# Substitutions in a minibinder against a CheW-like protein

The target is a CheW-like domain-containing protein from Jeotgalibaca; the sequence here may be one domain of it. Its site consists mostly of β-strands, with hydrophobic side chains lying among polar and charged ones.

Target sequence: MEQFILFEANTQKIALPIQVVERIIEFDKGIAIPDTSDYLMGLHRYNDENLVLIDMNMRLFKTPIQATEDSKIIVVDWKDKKLGLAVDQVTTVQRFESNPNQKQSDENKTKYIVETFQLNDEIILHLDVEQLFQDEASNEIMIVLAK

Starting 70-residue minibinder: SEAKREYVRRVRRRAARGGEVSSAELAEAIRVFLGPSKDSRDFRELKEQPDEDLIEFLLKSSYGPDDRLQ

This is the structural model for those sequences.
């Protein structure tokens, strides 16, 4: 059984392995970045580094996060860098049995969903952050981080 | 509030130093850090987790750059 941090974006519960989570901090929208993808919410100064902030509501559901006192930034490891994932709330920590080797067919185009879990009567998506931001998205994030 | 943040910091510091922290204190500190939940089942499920999991989660919480363990 592996340990996961659960968060919500647009009412969908999502799980990240705790090993990729460096820290959970209070929400901060950061400084807006001109001429970037709609989910790049801003830049935030974090531990003497710049942290690119990702609006997870916009990335996954094409609707901007509406920050409340429950909103959080989840700082995750990504390609030897850090990303800040802005989320509606962090709900709990939970252990699940993870079986990522049971991959769906190549016809499943949502590669960043590794598997699903159930907790109570809810479906929880196990996300792979590296799959979520690759190719053109990875290049854009790297360019913003270099500024 | 600042009082709630200070409570979370104290519990986190005790947990980091291997001091005595009950399961109830760990869960409450996490709940205060995360904020009020719209689903009461979230806190019930949190309380059911092993202490070592709650400690690891709490040690990853931060109110800002100056919120370091001492």
């Amino acid at each position: 059984m592996e340990q996961f941090i659960l968060f919500e974006a647009n009412t969908q519960k999502i799980a990240l392995p705790i090993q990729v989570v460096e820290r959970i901090i209070e929400f901060d929208k950061g400084i807006a970045i001109p001429d970037t993808s709609d989910y790049l919410m801003g830049l935030h100064r974090y531990n003497d580094e710049n942290l690119v902030l990702i609006d997870m509501n916009m990335r996954l559901f094409k609707t901007p996060i509406q920050a409340t006192e429950d909103s959080k930034i989840i700082v995750v490891d990504w390609k030897d860098k850090k990303l800040g994932l802005a989320v509606d709330q962090v709900t709990t920590v939970q252990r699940f049995e993870s079986n990522p080797n049971q991959k769906q067919s190549d016809e499943n185009k949502t590669k960043y969903i590794v598997e699903t879990f159930q907790l109570n009567d809810e479906i929880i998506l196990h996300l792979d952050v590296e799959q979520l931001f690759q190719d053109e998205a990875s290049n854009e994030i790297m360019i913003v981080l270099a500024k | 509030s600042e009082a709630k943040r200070e409570y979370v910091r104290r519990v986190r510091r005790r947990a980091a130093r291997g001091g005595e922290v009950s399961s109830a204190e760990l869960a409450e500190a996490i709940r205060v850090f995360l904020g009020p939940s719209k689903d009461s089942r979230d806190f019930r499920e949190l309380k059911e987790q092993p202490d070592e999991d709650l400690i690891e989660f709490l040690l990853k919480s931060s109110y800002g750059p100056d919120d370091r363990l001492q």

All structures and binding outcomes here are computed predictions, not measurements. Each mutant is compared with the parent sequence, meaning the best design so far, and its substitutions carry forward only where stated.

## Ser62 to Leu

The binder's loop residue Ser62 rests against target Arg23 and forms a backbone-to-backbone hydrogen bond with target Ile24. The model says leucine greatly weakens the interface. The mutant cannot be placed reliably, so there are no new contacts to read; perhaps the larger side chain obstructs the backbone pairing.

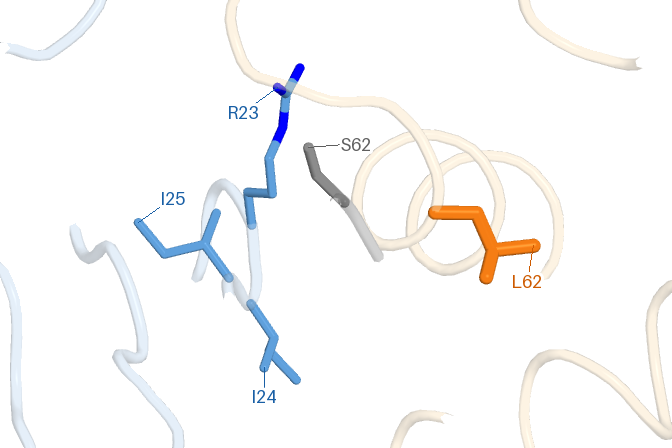
Ser62 to Leu near target Arg23 and Ile24, with the old side chain gray, the new one orange and target residues blue. The close-ups each come from a single predicted structure, whose polar contacts are dashed; the text goes by what most predictions agree on, which may be fewer bonds.

## Pro36 to Leu

Pro36, in a binder loop, only grazes target Glu69, Asp70 and Gln89. The leucine mutant is predicted to outperform the parent sequence, and replaces it. Leu36 lies against target Thr91, probably adding useful nonpolar contact. Binder Leu59 also gains a backbone hydrogen bond to target Arg23, while binder Leu34 loses one to target Lys72.

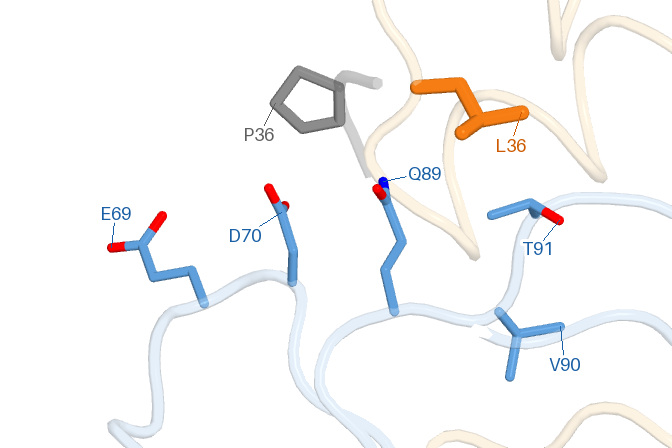
Pro36 to Leu near target Asp70, Gln89 and Thr91.

## Arg5 to Gln and Gly35 to Lys

Binder Arg5, in helix 1, forms a salt bridge with target Glu26, while the loop's Gly35 brushes target Asp70 and Gln89. With both substitutions, predicted binding is about the same. Gln5 has no stable contact, but Lys35 takes over the bridge and reaches target Glu69, close to the like charge of target Lys72. Gains and losses may cancel.

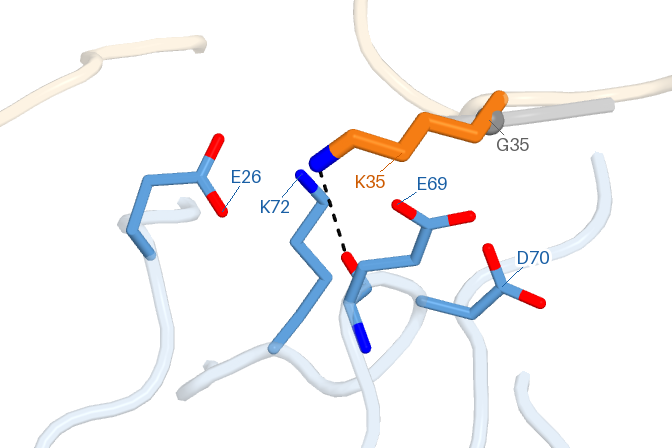
Gly35 to Lys near target Glu26, Glu69 and Lys72.

## Phe33 to Leu

Phe33, in binder helix 2, packs against target Ile24 and Lys72, with a backbone hydrogen bond to the latter. The mutant is expected to bind far less strongly than the parent sequence. Leucine keeps the hydrogen bond but loses the packing, suggesting that hydrophobicity alone cannot replace the ring's reach.

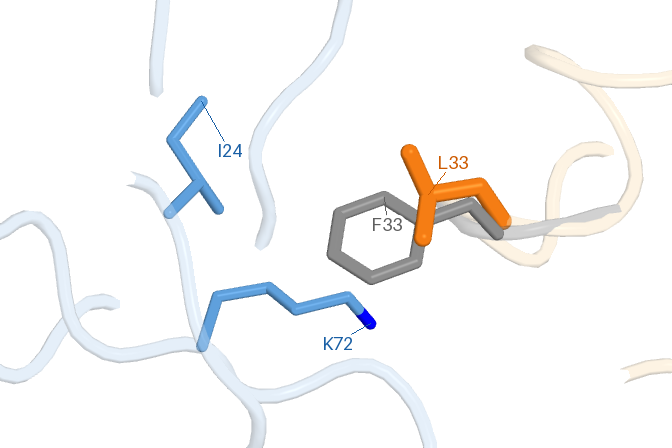
Phe33 to Leu near target Ile24 and Lys72.

## Arg68 to Glu

Arg68, in the binder's terminal loop, has no lasting target contact. Mutant and parent sequence are predicted to bind about equally. Glu68 gains a salt bridge with target Arg23, but the cost of ordering a tail and shedding water may offset it.

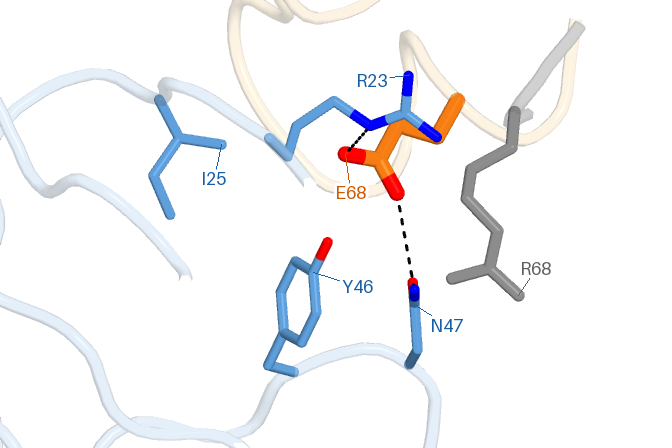
Arg68 to Glu near target Arg23 and Asn47, with the old binder laid onto the new pose.

## Leu59 to Gln

Leu59, in binder helix 4, makes a backbone hydrogen bond to target Arg23. The model suggests that glutamine hardly affects recognition. The bond persists, presumably because it needs no particular side chain, although binder Arg41 loses its packing against target Asn120.

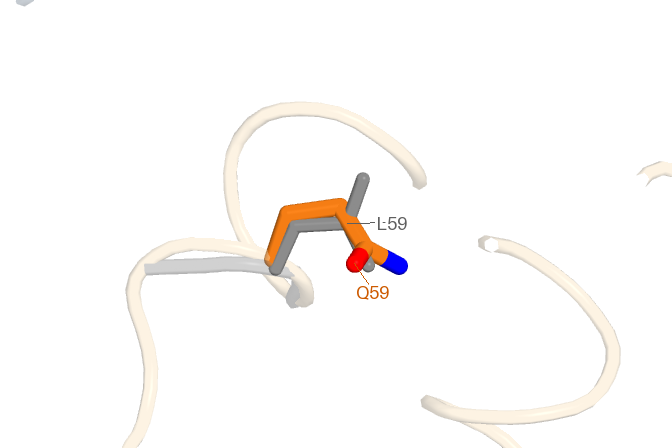
Leu59 to Gln, with no target residue close enough to draw.

## Lys60 to Glu

Lys60, in binder helix 4, touches target Ile18, hydrogen-bonds to the backbone of target Val21 and pairs its own backbone with target Ile24. The model says glutamate severely weakens the interface. Of these contacts only Ile18 remains, and the binder shifts, losing contacts made by its Arg5 and Phe33 while gaining others around target Val93. A likely cause is that a carboxylate cannot donate lysine's hydrogen bond.

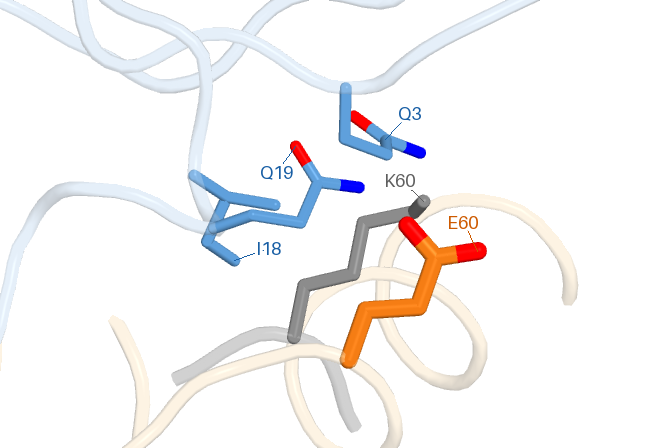
Lys60 to Glu near target Gln3, Ile18 and Gln19, with the old binder laid onto the new pose.

## Glu56 to Gln

Glu56, also in binder helix 4, leans on target Ile18. In the prediction, the mutant performs like the parent sequence. The similarly shaped glutamine keeps this contact, so the charge appears dispensable.

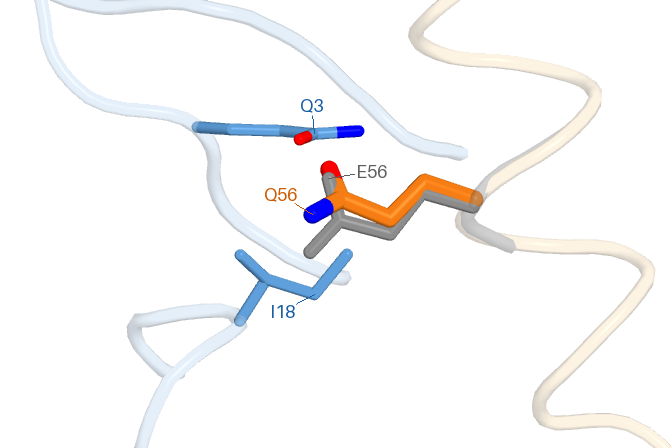
Glu56 to Gln near target Gln3 and Ile18.

## Leu36 to Asn

The binder's loop residue Leu36 sits against target Thr91. With asparagine, the binder is predicted to hold the target more loosely. Asn36 only skims target Asp70, Gln89 and Thr91, supporting the inference that leucine's advantage over proline comes from nonpolar packing.

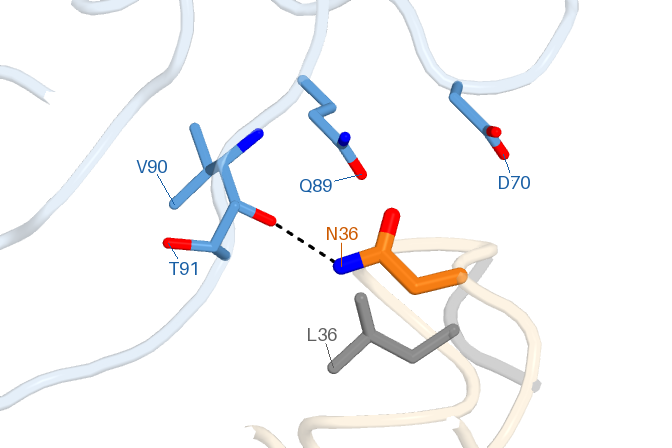
Leu36 to Asn near target Asp70, Gln89 and Thr91.

## Lys60 to Tyr

Binder Lys60 links helix 4 to target Ile18, Val21 and Ile24. Computed binding is much weaker for the tyrosine mutant. The ring spreads across target Ile18, Val21, Glu22 and Arg23, and the backbone pairing survives, but the hydrogen bond to Val21 disappears. Glutamate loses that bond too, which points to lysine's amino group as the important feature.

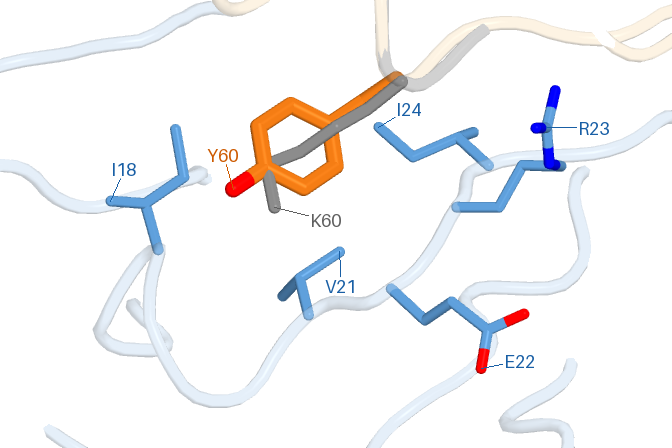
Lys60 to Tyr near target Ile18, Val21, Glu22 and Arg23.

## Arg12 to Phe and Glu45 to Asp

Arg12, in binder helix 1, lies near the like charge of target Arg23; Glu45, in helix 3, hydrogen-bonds to target Asn120. Against the parent sequence, this mutant is predicted to bind far more weakly. No dependable bound arrangement emerges, so contacts cannot tell us which substitution is responsible.

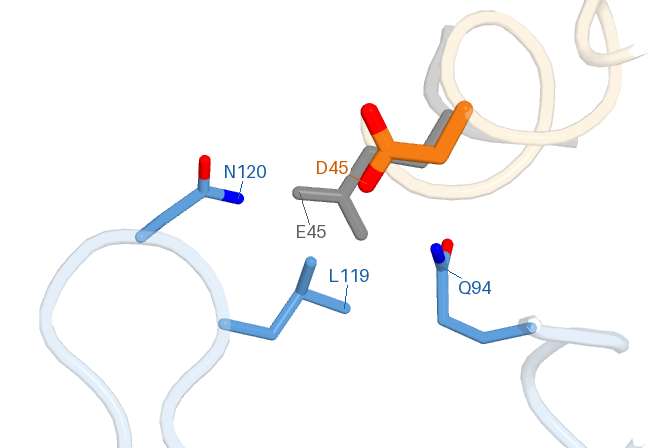
Glu45 to Asp in the double mutant, near target Gln94, Leu119 and Asn120.

## Glu45 to Asp

Here binder Glu45, the partner of target Asn120, changes alone. The model suggests that recognition is essentially unaffected. The shorter aspartate keeps the hydrogen bond. This implicates Phe12 in the previous result, alone or in combination, though the mechanism is unclear.

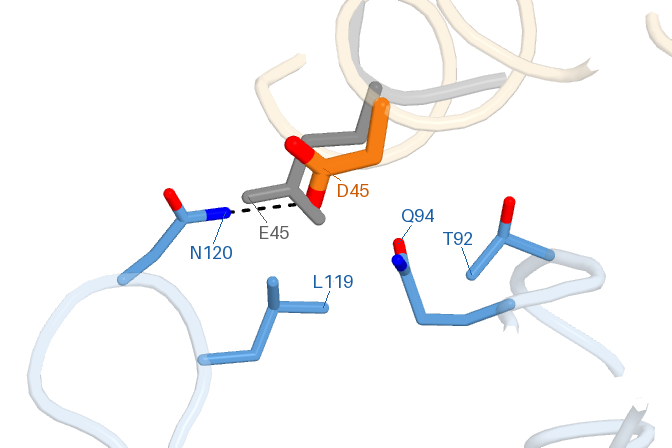
Glu45 to Asp near target Thr92, Leu119 and Asn120.

## Arg41 to Glu

Arg41, in binder helix 3, rests on target Asn120. The model says glutamate leaves the interface about as strong. Glu41 keeps the contact and adds a hydrogen bond to it; this neutral partner seems to accept either charge.

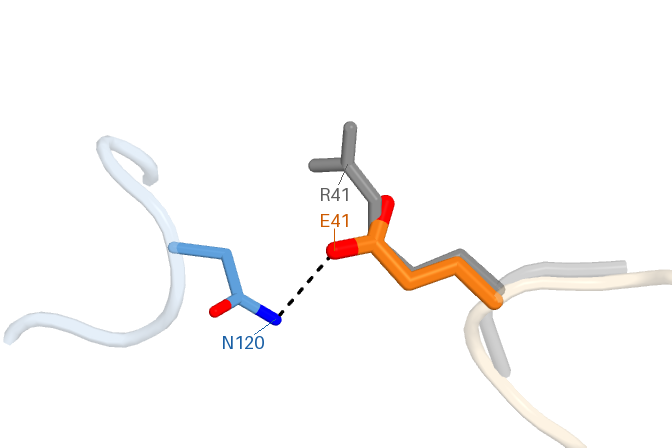
Arg41 to Glu near target Asn120.

## Glu45 to Arg and Ser61 to Leu

Binder Glu45 hydrogen-bonds to target Asn120, while the loop's Ser61 scarcely reaches target Arg23 and Ile24. The mutant is predicted to outperform the parent sequence, and both substitutions carry forward alongside Leu36.

Arg45 packs against target Leu119 and forms a salt bridge with target Glu122, despite nearby target Lys13. Leu61 covers target Ile24, while binder Phe57 trades that contact for target Thr92. Binder Phe33 also reaches target Ile25, and binder Arg41 moves from target Asn120 to a salt bridge with Asp121. Charge pairing and hydrophobic burial may both help, but their contributions cannot be separated.

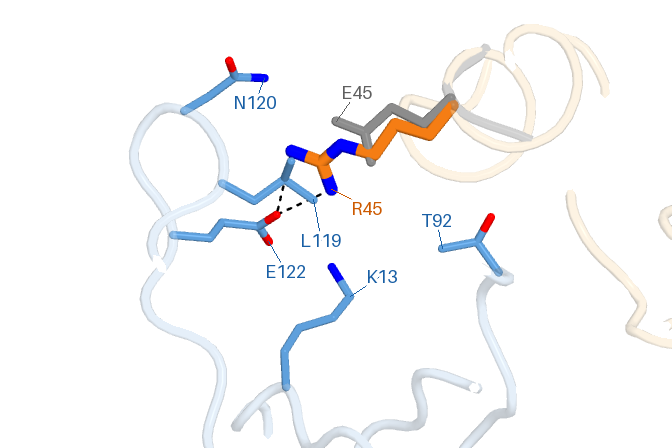
Glu45 to Arg near target Lys13, Leu119 and Glu122.

## Leu34 to Tyr and Leu46 to Val

Leu34, in binder helix 2, contacts target Val90; Leu46, in helix 3, grazes target Thr92 and Val93. With this pair, modelled binding is much looser. Tyr34 touches target Ile24 and Val90, and Val46 meets target Thr92, but binder Leu61 loses Ile24. Tyrosine may displace it, or either substitution may disturb the binder's own packing.

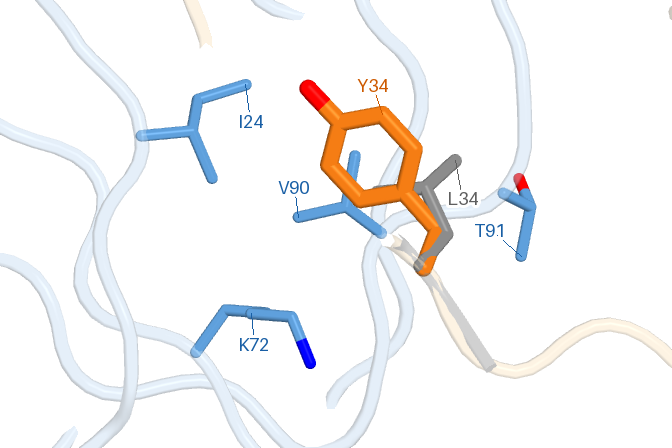
Leu34 to Tyr near target Ile24 and Val90.

## Arg12 to Leu and Leu46 to Phe

Binder Arg12 sits near target Arg23, and binder Leu46 lightly touches target Thr92 and Val93. The mutant is expected to bind far less strongly than the parent sequence. It has no reliable placement to explain why. Both mutants with a hydrophobic residue at position 12 behave this way, but Phe46 could also contribute.

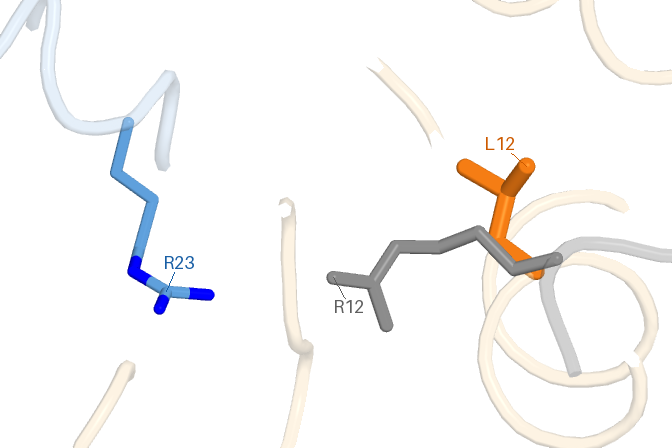
Arg12 to Leu near target Arg23.

## Arg12 to Glu and Phe33 to Lys

Binder Arg12 neighbors target Arg23, while binder Phe33 now lies across target Ile24, Ile25 and Lys72. Compared with the parent sequence, the mutant is predicted to bind more weakly. Glu12 finds no stable partner, and Lys33 makes only a backbone hydrogen bond to target Lys72. The salt bridge from binder Arg5 also disappears. Lost aromatic packing would fit the Leu33 result, although neither substitution is isolated.

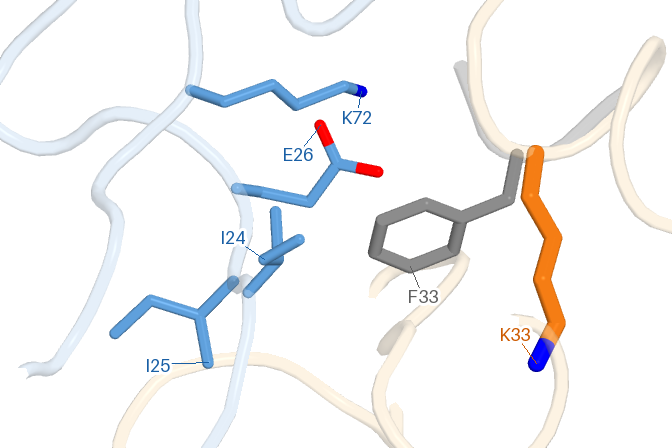
Phe33 to Lys near target Ile24, Ile25 and Lys72.

## Leu36 to Phe and Leu61 to Val

These binder loop leucines contact target Thr91 and Ile24, respectively. The model suggests that the pair greatly hinders recognition. Phe36 retains its partner, but Val61 hardly reaches the target, and binder Asp42 loses its salt bridge with target Lys13. Valine may be too short, phenylalanine too bulky, or both.

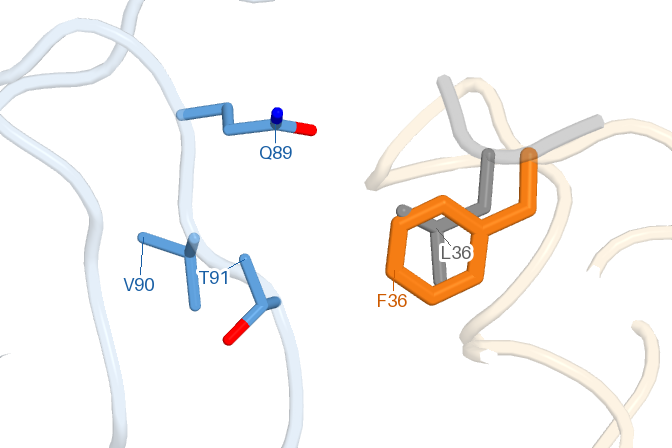
Leu36 to Phe near target Gln89, Val90 and Thr91.

## Asp53 to Gly and Leu54 to Phe

In binder helix 4, Asp53 forms a salt bridge with target Arg95 and meets target Gln3 through packing and a backbone hydrogen bond; Leu54 brushes target Val93. The model says the substitutions weaken the interface. Phe54 settles against Val93, but Gly53 makes little contact, and binder Leu36 and Gln49 lose contacts too. The new packing probably fails to repay these losses, and glycine may loosen the helix.

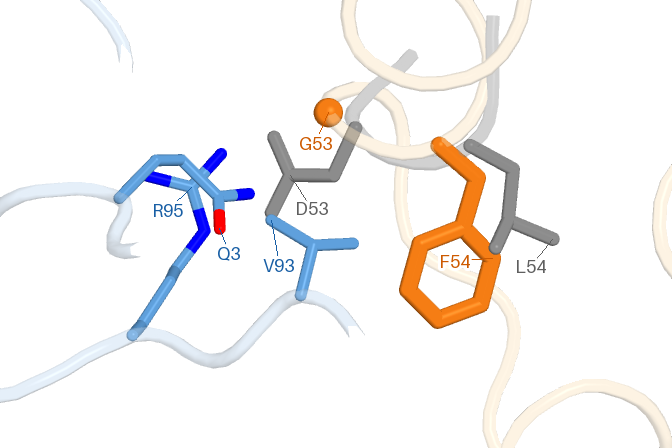
Asp53 to Gly and Leu54 to Phe near target Gln3, Val93 and Arg95.

## What the target wants from a binder

The best design carries Pro36 to Leu, Glu45 to Arg and Ser61 to Leu. It is predicted to bind far better than the starting design, with a confidently modelled interface.

Final sequence: SEAKREYVRRVRRRAARGGEVSSAELAEAIRVFLGLSKDSRDFRRLKEQPDEDLIEFLLKLSYGPDDRLQ

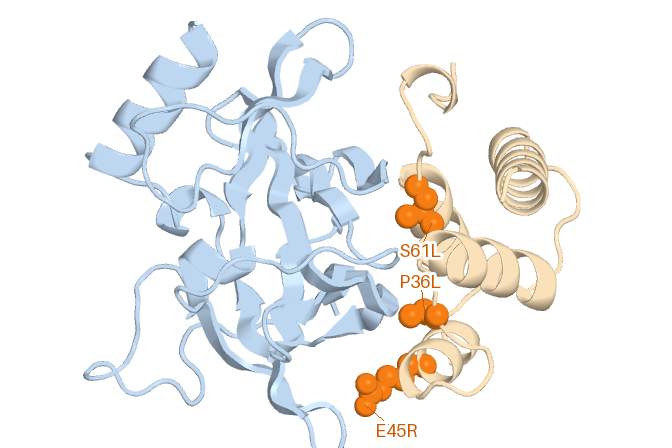
The final complex, with the target pale blue, the binder pale orange and side chains that differ from the start as orange spheres.

The predictions favor hydrophobic coverage of the target's strands. On the binder, that means an aromatic ring at position 33 against target Ile24, Ile25 and Lys72, and leucine at 36 against target Thr91. Leucines at 34 and 61 are supported only by paired substitutions, and binder Phe57 packs broadly but is untested.

Among polar contacts, the predictions favor binder Lys60 donating a hydrogen bond to the backbone of target Val21, with binder Ser62 pairing alongside target Ile24. Double mutants also support binder Arg45 facing target Glu122 and binder Asp53 facing target Arg95. Binder positions 41, 56, 59 and 68 tolerate the substitutions tried, without clear gain.

The predictions disfavor leucine at binder position 62, asparagine at 36, and the loss of Phe33 or Lys60. Less certainly, they argue against hydrophobic residues at 12 and against replacing Leu46. Throughout, they favor preserving these anchors over adding contacts at their expense.